The target is tRNA (guanine(26)-N(2))-dimethyltransferase from Pentapetalae.

Target sequence: MILLSPKPTCILFNKPINPFSKSNHPKPHHQNNTTPSSNHHISCKSEYKTERGLQFDVGDTFFRHESATGRDLAVLAAAIHKKANNDKLRVLDAMCGCGIRSLRYLVEADADFVLANDADDFHRSVVLSNLSAKVPRISEDGRGRRWLVTNDDANRVMMECCLRRDYFDFIDIDSFGSDSSFLRSAFEALRFGGLVYVTSTDGYTSGGHRPLQ

Starting nanobody binder, numbered sequentially along its chain: AVQLQASGGGFVQPGGSLRLSCAASGFTGTFPYMGWFRQAPGKEREFVSAINLGGLMTYYADSVKGRFTISRDNSKNTVYLQMNSLRAEDTATYYCAASEYVSHAYYRERGYDYWGQGTQVTVSS

The two are predicted to dock like this:
Amino acid sequence: MILLSPKPTCILFNKPINPFSKSNHPKPHHQNNTTPSSNHHISCKSEYKTERGLQFDVGDTFFRHESATGRDLAVLAAAIHKKANNDKLRVLDAMCGCGIRSLRYLVEADADFVLANDADDFHRSVVLSNLSAKVPRISEDGRGRRWLVTNDDANRVMMECCLRRDYFDFIDIDSFGSDSSFLRSAFEALRFGGLVYVTSTDGYTSGGHRPLQ
Amino acid sequence: AVQLQASGGGFVQPGGSLRLSCAASGFTGTFPYMGWFRQAPGKEREFVSAINLGGLMTYYADSVKGRFTISRDNSKNTVYLQMNSLRAEDTATYYCAASEYVSHAYYRERGYDYWGQGTQVTVSS
């Protein structure tokens, strides 16, 4: 799916080669009044993986190793865009999961700022851990914040940023399907000449495609 | 303990080339940044070049841009500096450096956590 900003922009679309896979987006985790008491029930297992030389914790998030090539392309697009954009790159990772794409934007594309958002706040501690392990939250040179973690609906995040005129150079949308509402919101939050990277998994894939080998 | 071992220095005539290598040991994982600095006698240590983890972003001091090329091999935890068109003013001890963290201070000593012992480069006719 190609997304056009009100401004000239390059749009990249990344669609899974193997569309019969279930989406790599976990369901929203519902927390009720069982907030962590300190000791017993809230032991989230750590599950460390390595991708392109970066160690990170997937926690309880749904992680697909097979999606690494798509993440490579997103990172490459971001790096190219930074070079073409006067060495400036502000990124929104709208559905960040465990934060691996946010981390790779910071480390491999030298993003100046990443907003790492995921609607499921159960992932918050894993994302914080993954980013802080490699990237100080505040720039050493006093140039402000390098990353921020939020846990809200992606459309709301984009609209609030638009209202504050906190525009992005690059927006990463990893959706379970072709949902044009995220694309419309991205238009409003995107700076002139900005880029949207879209990954979409067709929700019909298990019904009509062969299993992954 | 993390150790950086620089090598490849030597004596070369003006216009010649050298390739420096710096291998890291004692670190599990891959450094987000690796770089090269140099120090001539009587001068402050100065930034030469840096490369980020994926190699997509490379940085050079103006004095070496176009003549030096930084690269890395993450499978060997090694950074390289190819130095072409060498000049007398390139004579210095060259130090490699590595950082566990991403920083905008890649051009400053304080942006790096680990340092090699240095390798001497001498450019003389």

All structures and binding outcomes here are computed, not measured.

## Asn52 to proline

Q: In the binder's CDR2, Asn52 hydrogen-bonds to target Asp110 and the backbone of Val107 and Glu108. Rank asparagine 52 to proline against the starting design: which is predicted to bind more strongly?

A: The starting design, by far, so it remains the template, the best design so far. The variant cannot be placed reliably on the target. Proline lacks the amide that makes those bonds and may also distort the loop.

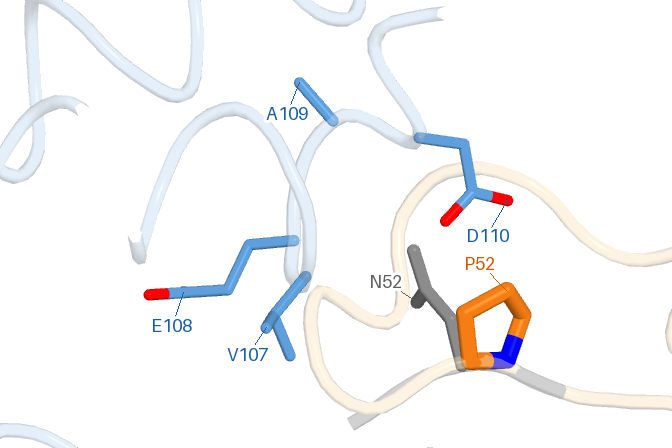
Asparagine 52 (gray) to proline (orange), overlaid on the template's pose, with target Val107, Glu108 and Asp110 (blue). Dashes in these pictures mark polar contacts in a single prediction; the text counts only contacts that most of the models share.

## Leu56 to glutamine

Q: Binder Leu56, in CDR2, rests against the target's helical Leu76 and Ala79, while its backbone hydrogen-bonds to Lys83. Would you expect leucine 56 to glutamine to give a stronger or weaker binder?

A: Much weaker, in the prediction, with no dependable binding position. A polar amide probably suits this nonpolar patch poorly.

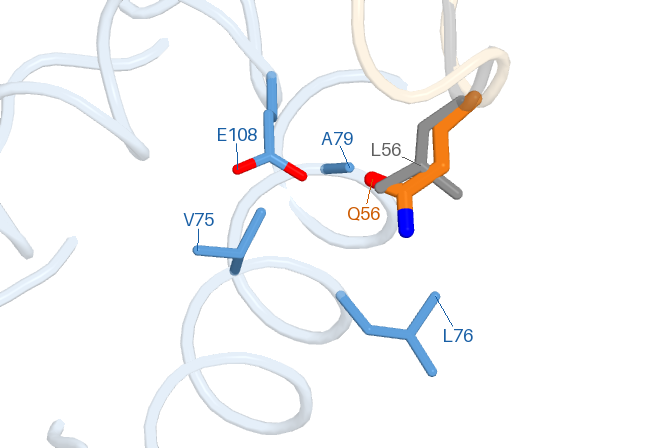
Leucine 56 to glutamine, overlaid on the template's pose, with target Val75, Leu76 and Ala79.

## Val102 to glycine

Q: Binder Val102, in CDR3, touches target Val107 and Val135 and shares a backbone hydrogen bond with Lys134. True or false: valine 102 to glycine would outperform the template in predicted binding.

A: True, and this variant becomes the template. Gly102 keeps the Lys134 bond and adds a backbone bond to target Arg146. Binder His104 gains contact with target Asp112, while binder Leu53 loses target Val107. Removing the side chain may let the backbone settle more favorably.

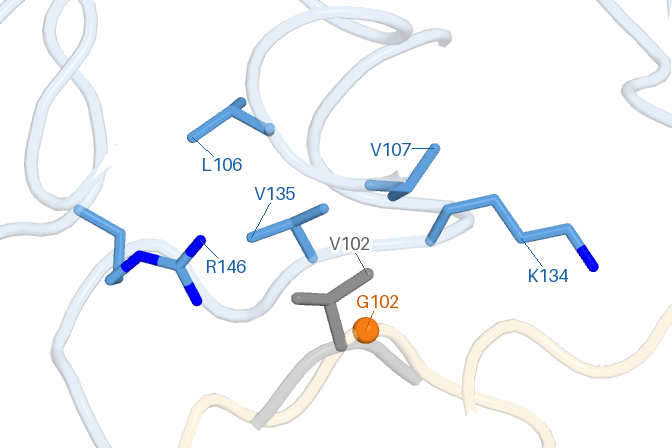
Valine 102 to glycine, with target Val107, Lys134, Val135 and Arg146.

## Tyr33 and Tyr107 together

Q: Binder Tyr33 (CDR1) touches and hydrogen-bonds to target Asp110, and binder Tyr107 (CDR3) bonds to target Asp141. Tell me whether tyrosine 33 to tryptophan with tyrosine 107 to phenylalanine affects modelled binding.

A: It seems to: binding weakens sharply, and no convincing complex emerges. Each mutation removes a hydroxyl that bonds to an aspartate, so either or both could be responsible.

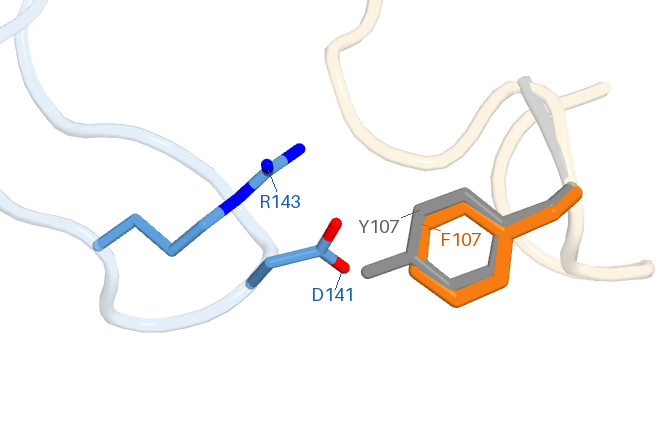
Tyrosine 107 to phenylalanine, overlaid on the template's pose, with target Asp141 and Arg143.

## Met57 to isoleucine

Q: Binder Met57, in CDR2, nestles among target Ala79, Lys82, Lys83, Ala109 and Asp110. After methionine 57 to isoleucine, is the nanobody expected to bind more or less avidly?

A: Far less avidly, it seems, and its placement is uncertain. Both residues are hydrophobic, but short, branched isoleucine probably cannot follow methionine's flexible path.

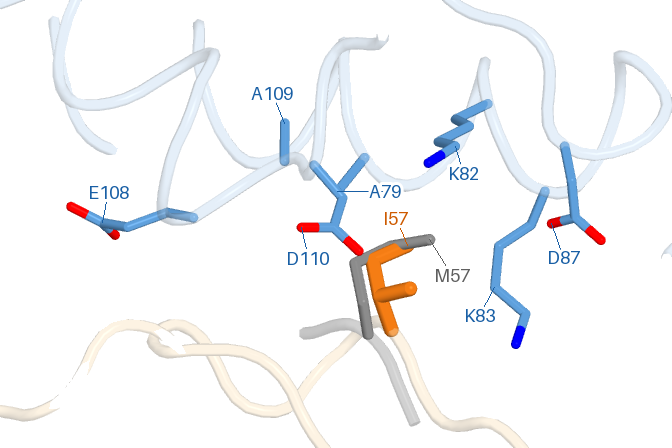
Methionine 57 to isoleucine, with target Ala79, Lys82, Lys83 and Ala109.

## Glu100 to threonine

Q: Binder Glu100, in CDR3, only grazes target Lys134. Does the glutamate 100 to threonine variant retain less predicted affinity than the template?

A: No, about the same, and the template stays. Thr100 brushes target Ala133 and Lys134, and binder Arg110 gains a hydrogen bond to target Glu140's backbone. Position 100 seems too peripheral to matter much here.

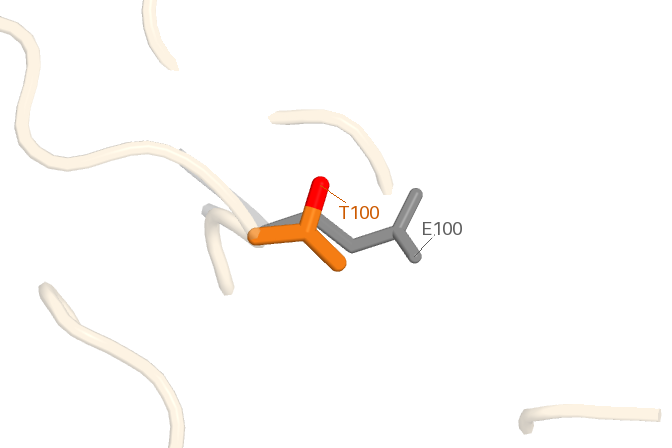
Glutamate 100 to threonine, with no target residue close enough to draw.

## Tyr59 to asparagine

Q: Binder Tyr59, in CDR2, leans on target Asp110 and hydrogen-bonds to it. Rank tyrosine 59 to asparagine against the template: which has stronger computed binding?

A: The template, by a wide margin. The variant has no reliable docking position. Asparagine can hydrogen-bond too, but is probably too short to reach.

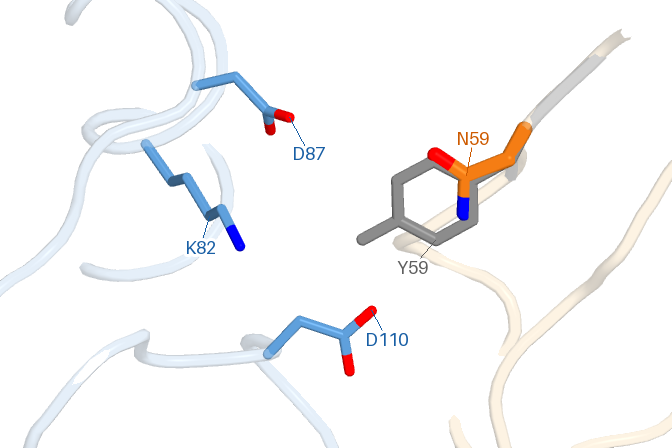
Tyrosine 59 to asparagine, overlaid on the template's pose, with target Lys82, Asp87 and Asp110.

## His104 to glycine

Q: Binder His104, in CDR3, lies against target Asp112, Arg143 and Arg146, with a backbone hydrogen bond to Arg143. Would you predict a stronger or weaker binder from histidine 104 to glycine?

A: Much weaker, as modelled. Gly104 scarcely reaches the target, and binder Asn52 and Met57 lose their contacts with target Asp110, although binder Pro32, Leu53 and Ser103 gain packing. The ring may brace the wider interface.

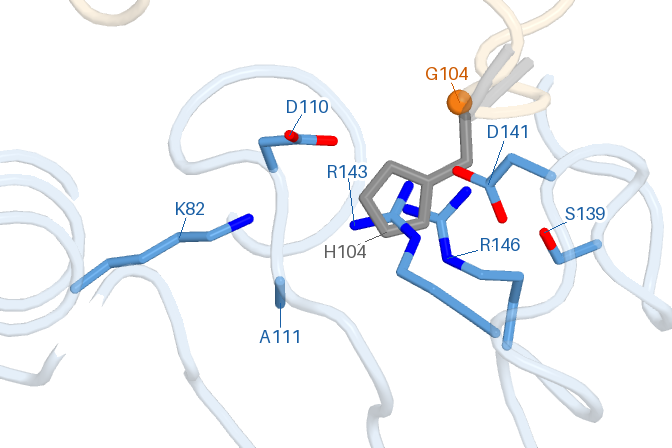
Histidine 104 to glycine, with target Asp110, Asp141, Arg143 and Arg146.

## Met57 and Ala105 together

Q: Binder Met57's contacts include target Lys82 and Lys83, while binder Ala105 (CDR3) just brushes target Asp141. True or false: methionine 57 to arginine with alanine 105 to isoleucine is predicted to outperform the template.

A: False, it falls far short, with no trustworthy bound arrangement. A positive charge beside two lysines is a plausible cause, but the bulkier Ile105 could also contribute.

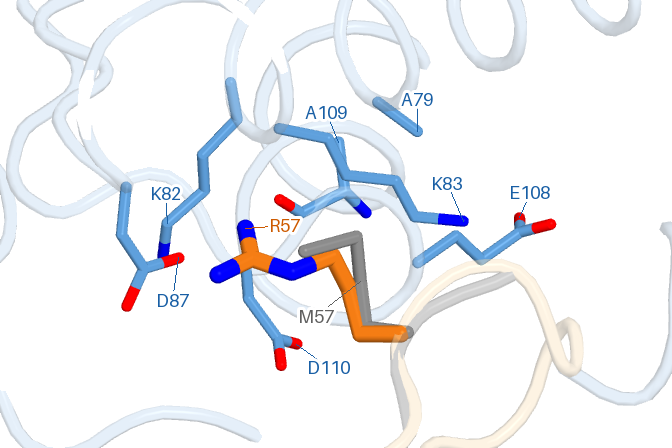
Methionine 57 to arginine, overlaid on the template's pose, with target Ala79, Lys82 and Lys83.

## Asn52 to glycine

Q: Binder Asn52 still hydrogen-bonds to target Val107, Glu108 and Asp110. Tell me whether asparagine 52 to glycine affects predicted binding.

A: It seems to: binding weakens greatly, and the complex is ill defined. Glycine adds no bulk, which suggests that the amide's bonds themselves matter.

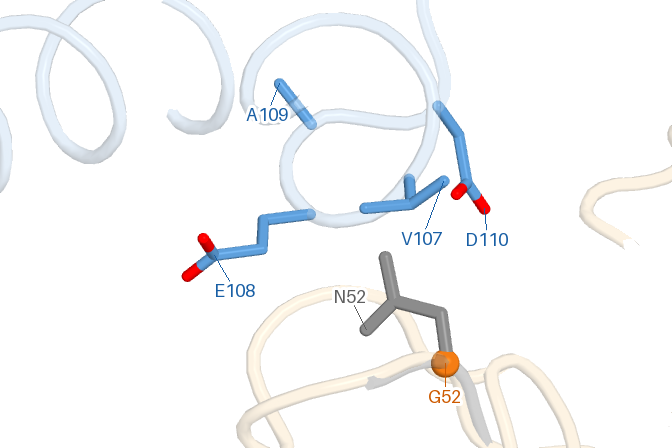
Asparagine 52 to glycine, overlaid on the template's pose, with target Val107, Glu108 and Asp110.

## Asn52 to phenylalanine

Q: Besides hydrogen-bonding, binder Asn52 sits against target Glu108 and Asp110. After asparagine 52 to phenylalanine, does the modelled nanobody bind more or less avidly?

A: Far less avidly, it seems, with no clear placement. The ring cannot replace the hydrogen bonds and may crowd the target's backbone.

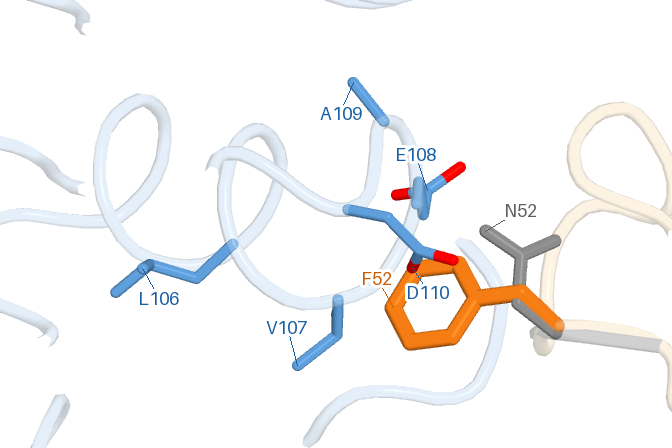
Asparagine 52 to phenylalanine, overlaid on the template's pose, with target Val107, Glu108 and Asp110.

## His104 to arginine

Q: Binder His104 touches target Asp112, Arg143 and Arg146. Does the histidine 104 to arginine variant retain less computed affinity than the template?

A: No, about the same, so the template is kept. Arg104 preserves that packing and forms a salt bridge with Asp112, a gain perhaps offset by repulsion from the two target arginines.

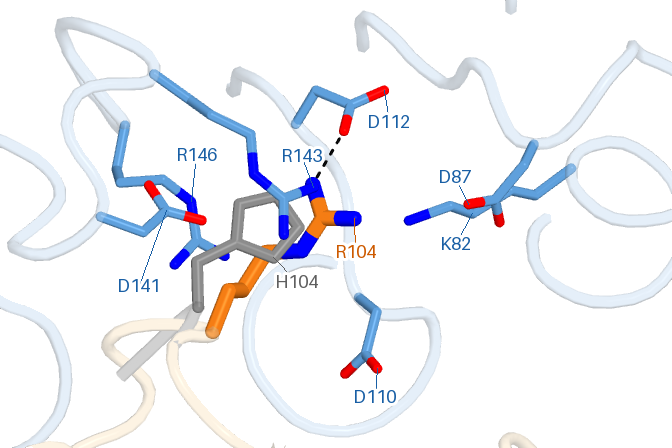
Histidine 104 to arginine, with target Asp112, Arg143 and Arg146.

## Leu56 to tyrosine

Q: Binder Leu56 now fits against target Val75, Leu76 and Ala79. Rank leucine 56 to tyrosine against the template: which is expected to bind more strongly?

A: The template, by a long way. The variant finds no convincing fit. Tyrosine is probably too large and, like glutamine, brings a polar group to a nonpolar patch.

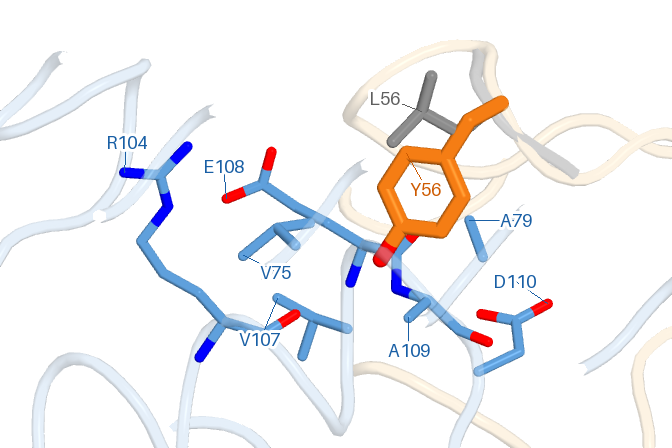
Leucine 56 to tyrosine, overlaid on the template's pose, with target Val75, Ala79 and Glu108.

## Pro32 to leucine

Q: Binder Pro32, in CDR1, makes no consistent contact with the target. Would you expect proline 32 to leucine to give a stronger or weaker binder?

A: Stronger, by prediction, and the mutation joins the template. Leu32 reaches target Val107 and Lys134, probably adding hydrophobic contact that proline is too compact to hold.

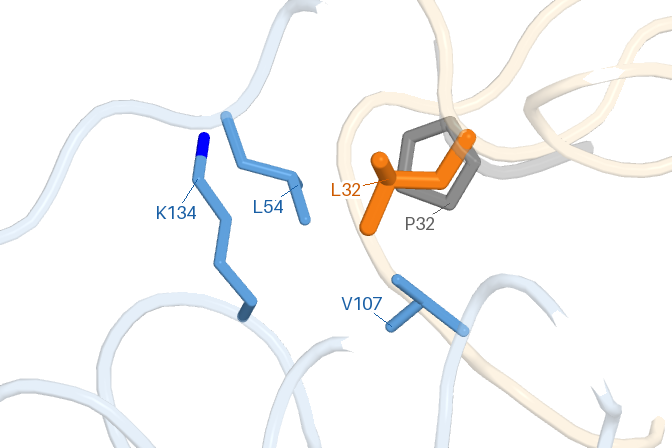
Proline 32 to leucine, with target Leu54, Val107 and Lys134.

## Glu100 and Arg110 together

Q: In the binder's CDR3, Glu100 skims target Lys134, and Arg110 hydrogen-bonds to target Glu140's backbone. True or false: glutamate 100 to threonine with arginine 110 to lysine would outperform the template in modelled binding.

A: True, and both mutations carry forward. The new residues keep the old contacts. Binder His104 gains a hydrogen bond to target Asp110's backbone, while binder Tyr101 loses contact with target Lys134. Thr100 alone ties with an earlier template, hinting at a role for Lys110 or the combination, but the contacts do not clearly explain the gain.

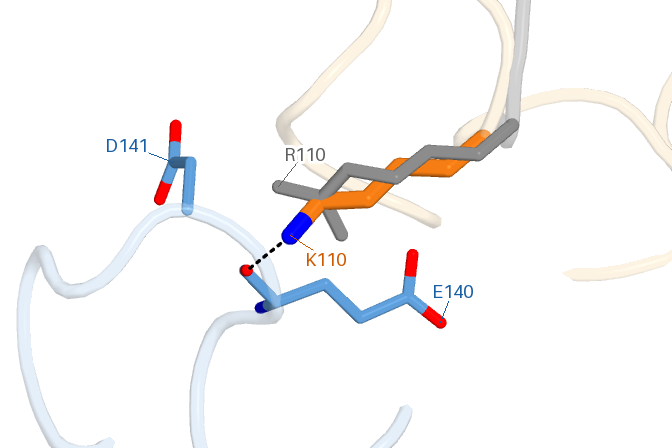
Arginine 110 to lysine, with target Glu140 and Asp141.

## Ala105 to lysine

Q: Binder Ala105 now rests against target Asp141. Tell me whether alanine 105 to lysine affects predicted binding.

A: It seems to: binding weakens, so the template stays. Lys105 forms a salt bridge with Asp141, and binder Tyr101 regains target Lys134. However, binder His104 loses its packing and hydrogen bonds with target Arg143, which probably outweighs those gains.

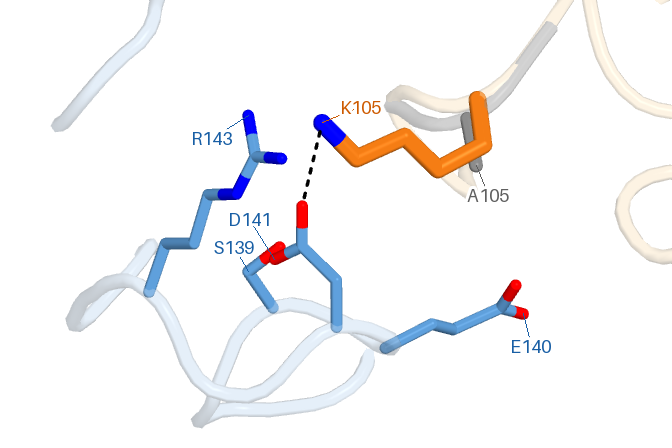
Alanine 105 to lysine, with target Glu140, Asp141 and Arg143.

## What the predictions favor

The best design combines proline 32 to leucine, glutamate 100 to threonine, valine 102 to glycine and arginine 110 to lysine. It is predicted to bind far better than the start.

Final sequence: AVQLQASGGGFVQPGGSLRLSCAASGFTGTFLYMGWFRQAPGKEREFVSAINLGGLMTYYADSVKGRFTISRDNSKNTVYLQMNSLRAEDTATYYCAASTYGSHAYYREKGYDYWGQGTQVTVSS

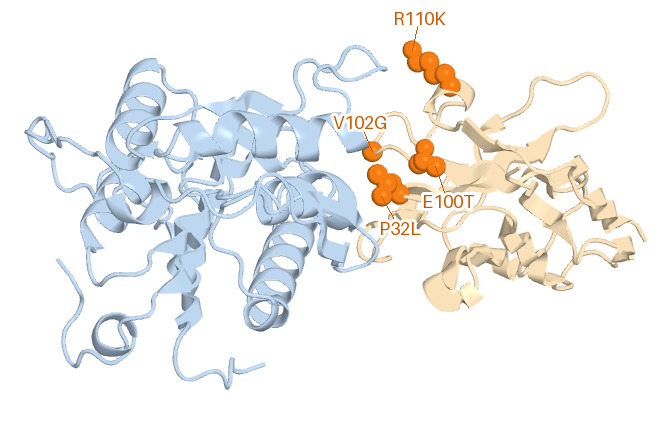
The final complex, with the target pale blue, the binder pale orange and side chains that differ from the start as orange spheres.

The predictions favor a binder that surrounds target Asp110 with hydrogen-bond donors: Asn52, Tyr59 and probably Tyr33, which is never changed alone. Against the helix around target Ala79, they favor nonpolar side chains of a particular shape, the binder's Leu56 and unbranched Met57. Leucine at binder position 32 adds packing against target Lys134.

In the binder's CDR3, they favor glycine at 102, bonding through its backbone, and histidine or arginine at 104, large enough to lie against target Arg143 and Arg146. Small alanine is preferred to lysine at binder position 105, and Thr100 and Lys110 are favored as a pair.

They argue against removing the amide at binder position 52, adding polarity or bulk at 56, branching at 57, shortening 59 or stripping 104 of its side chain. They also disfavor a new salt bridge that comes at the cost of a neighbor's contacts.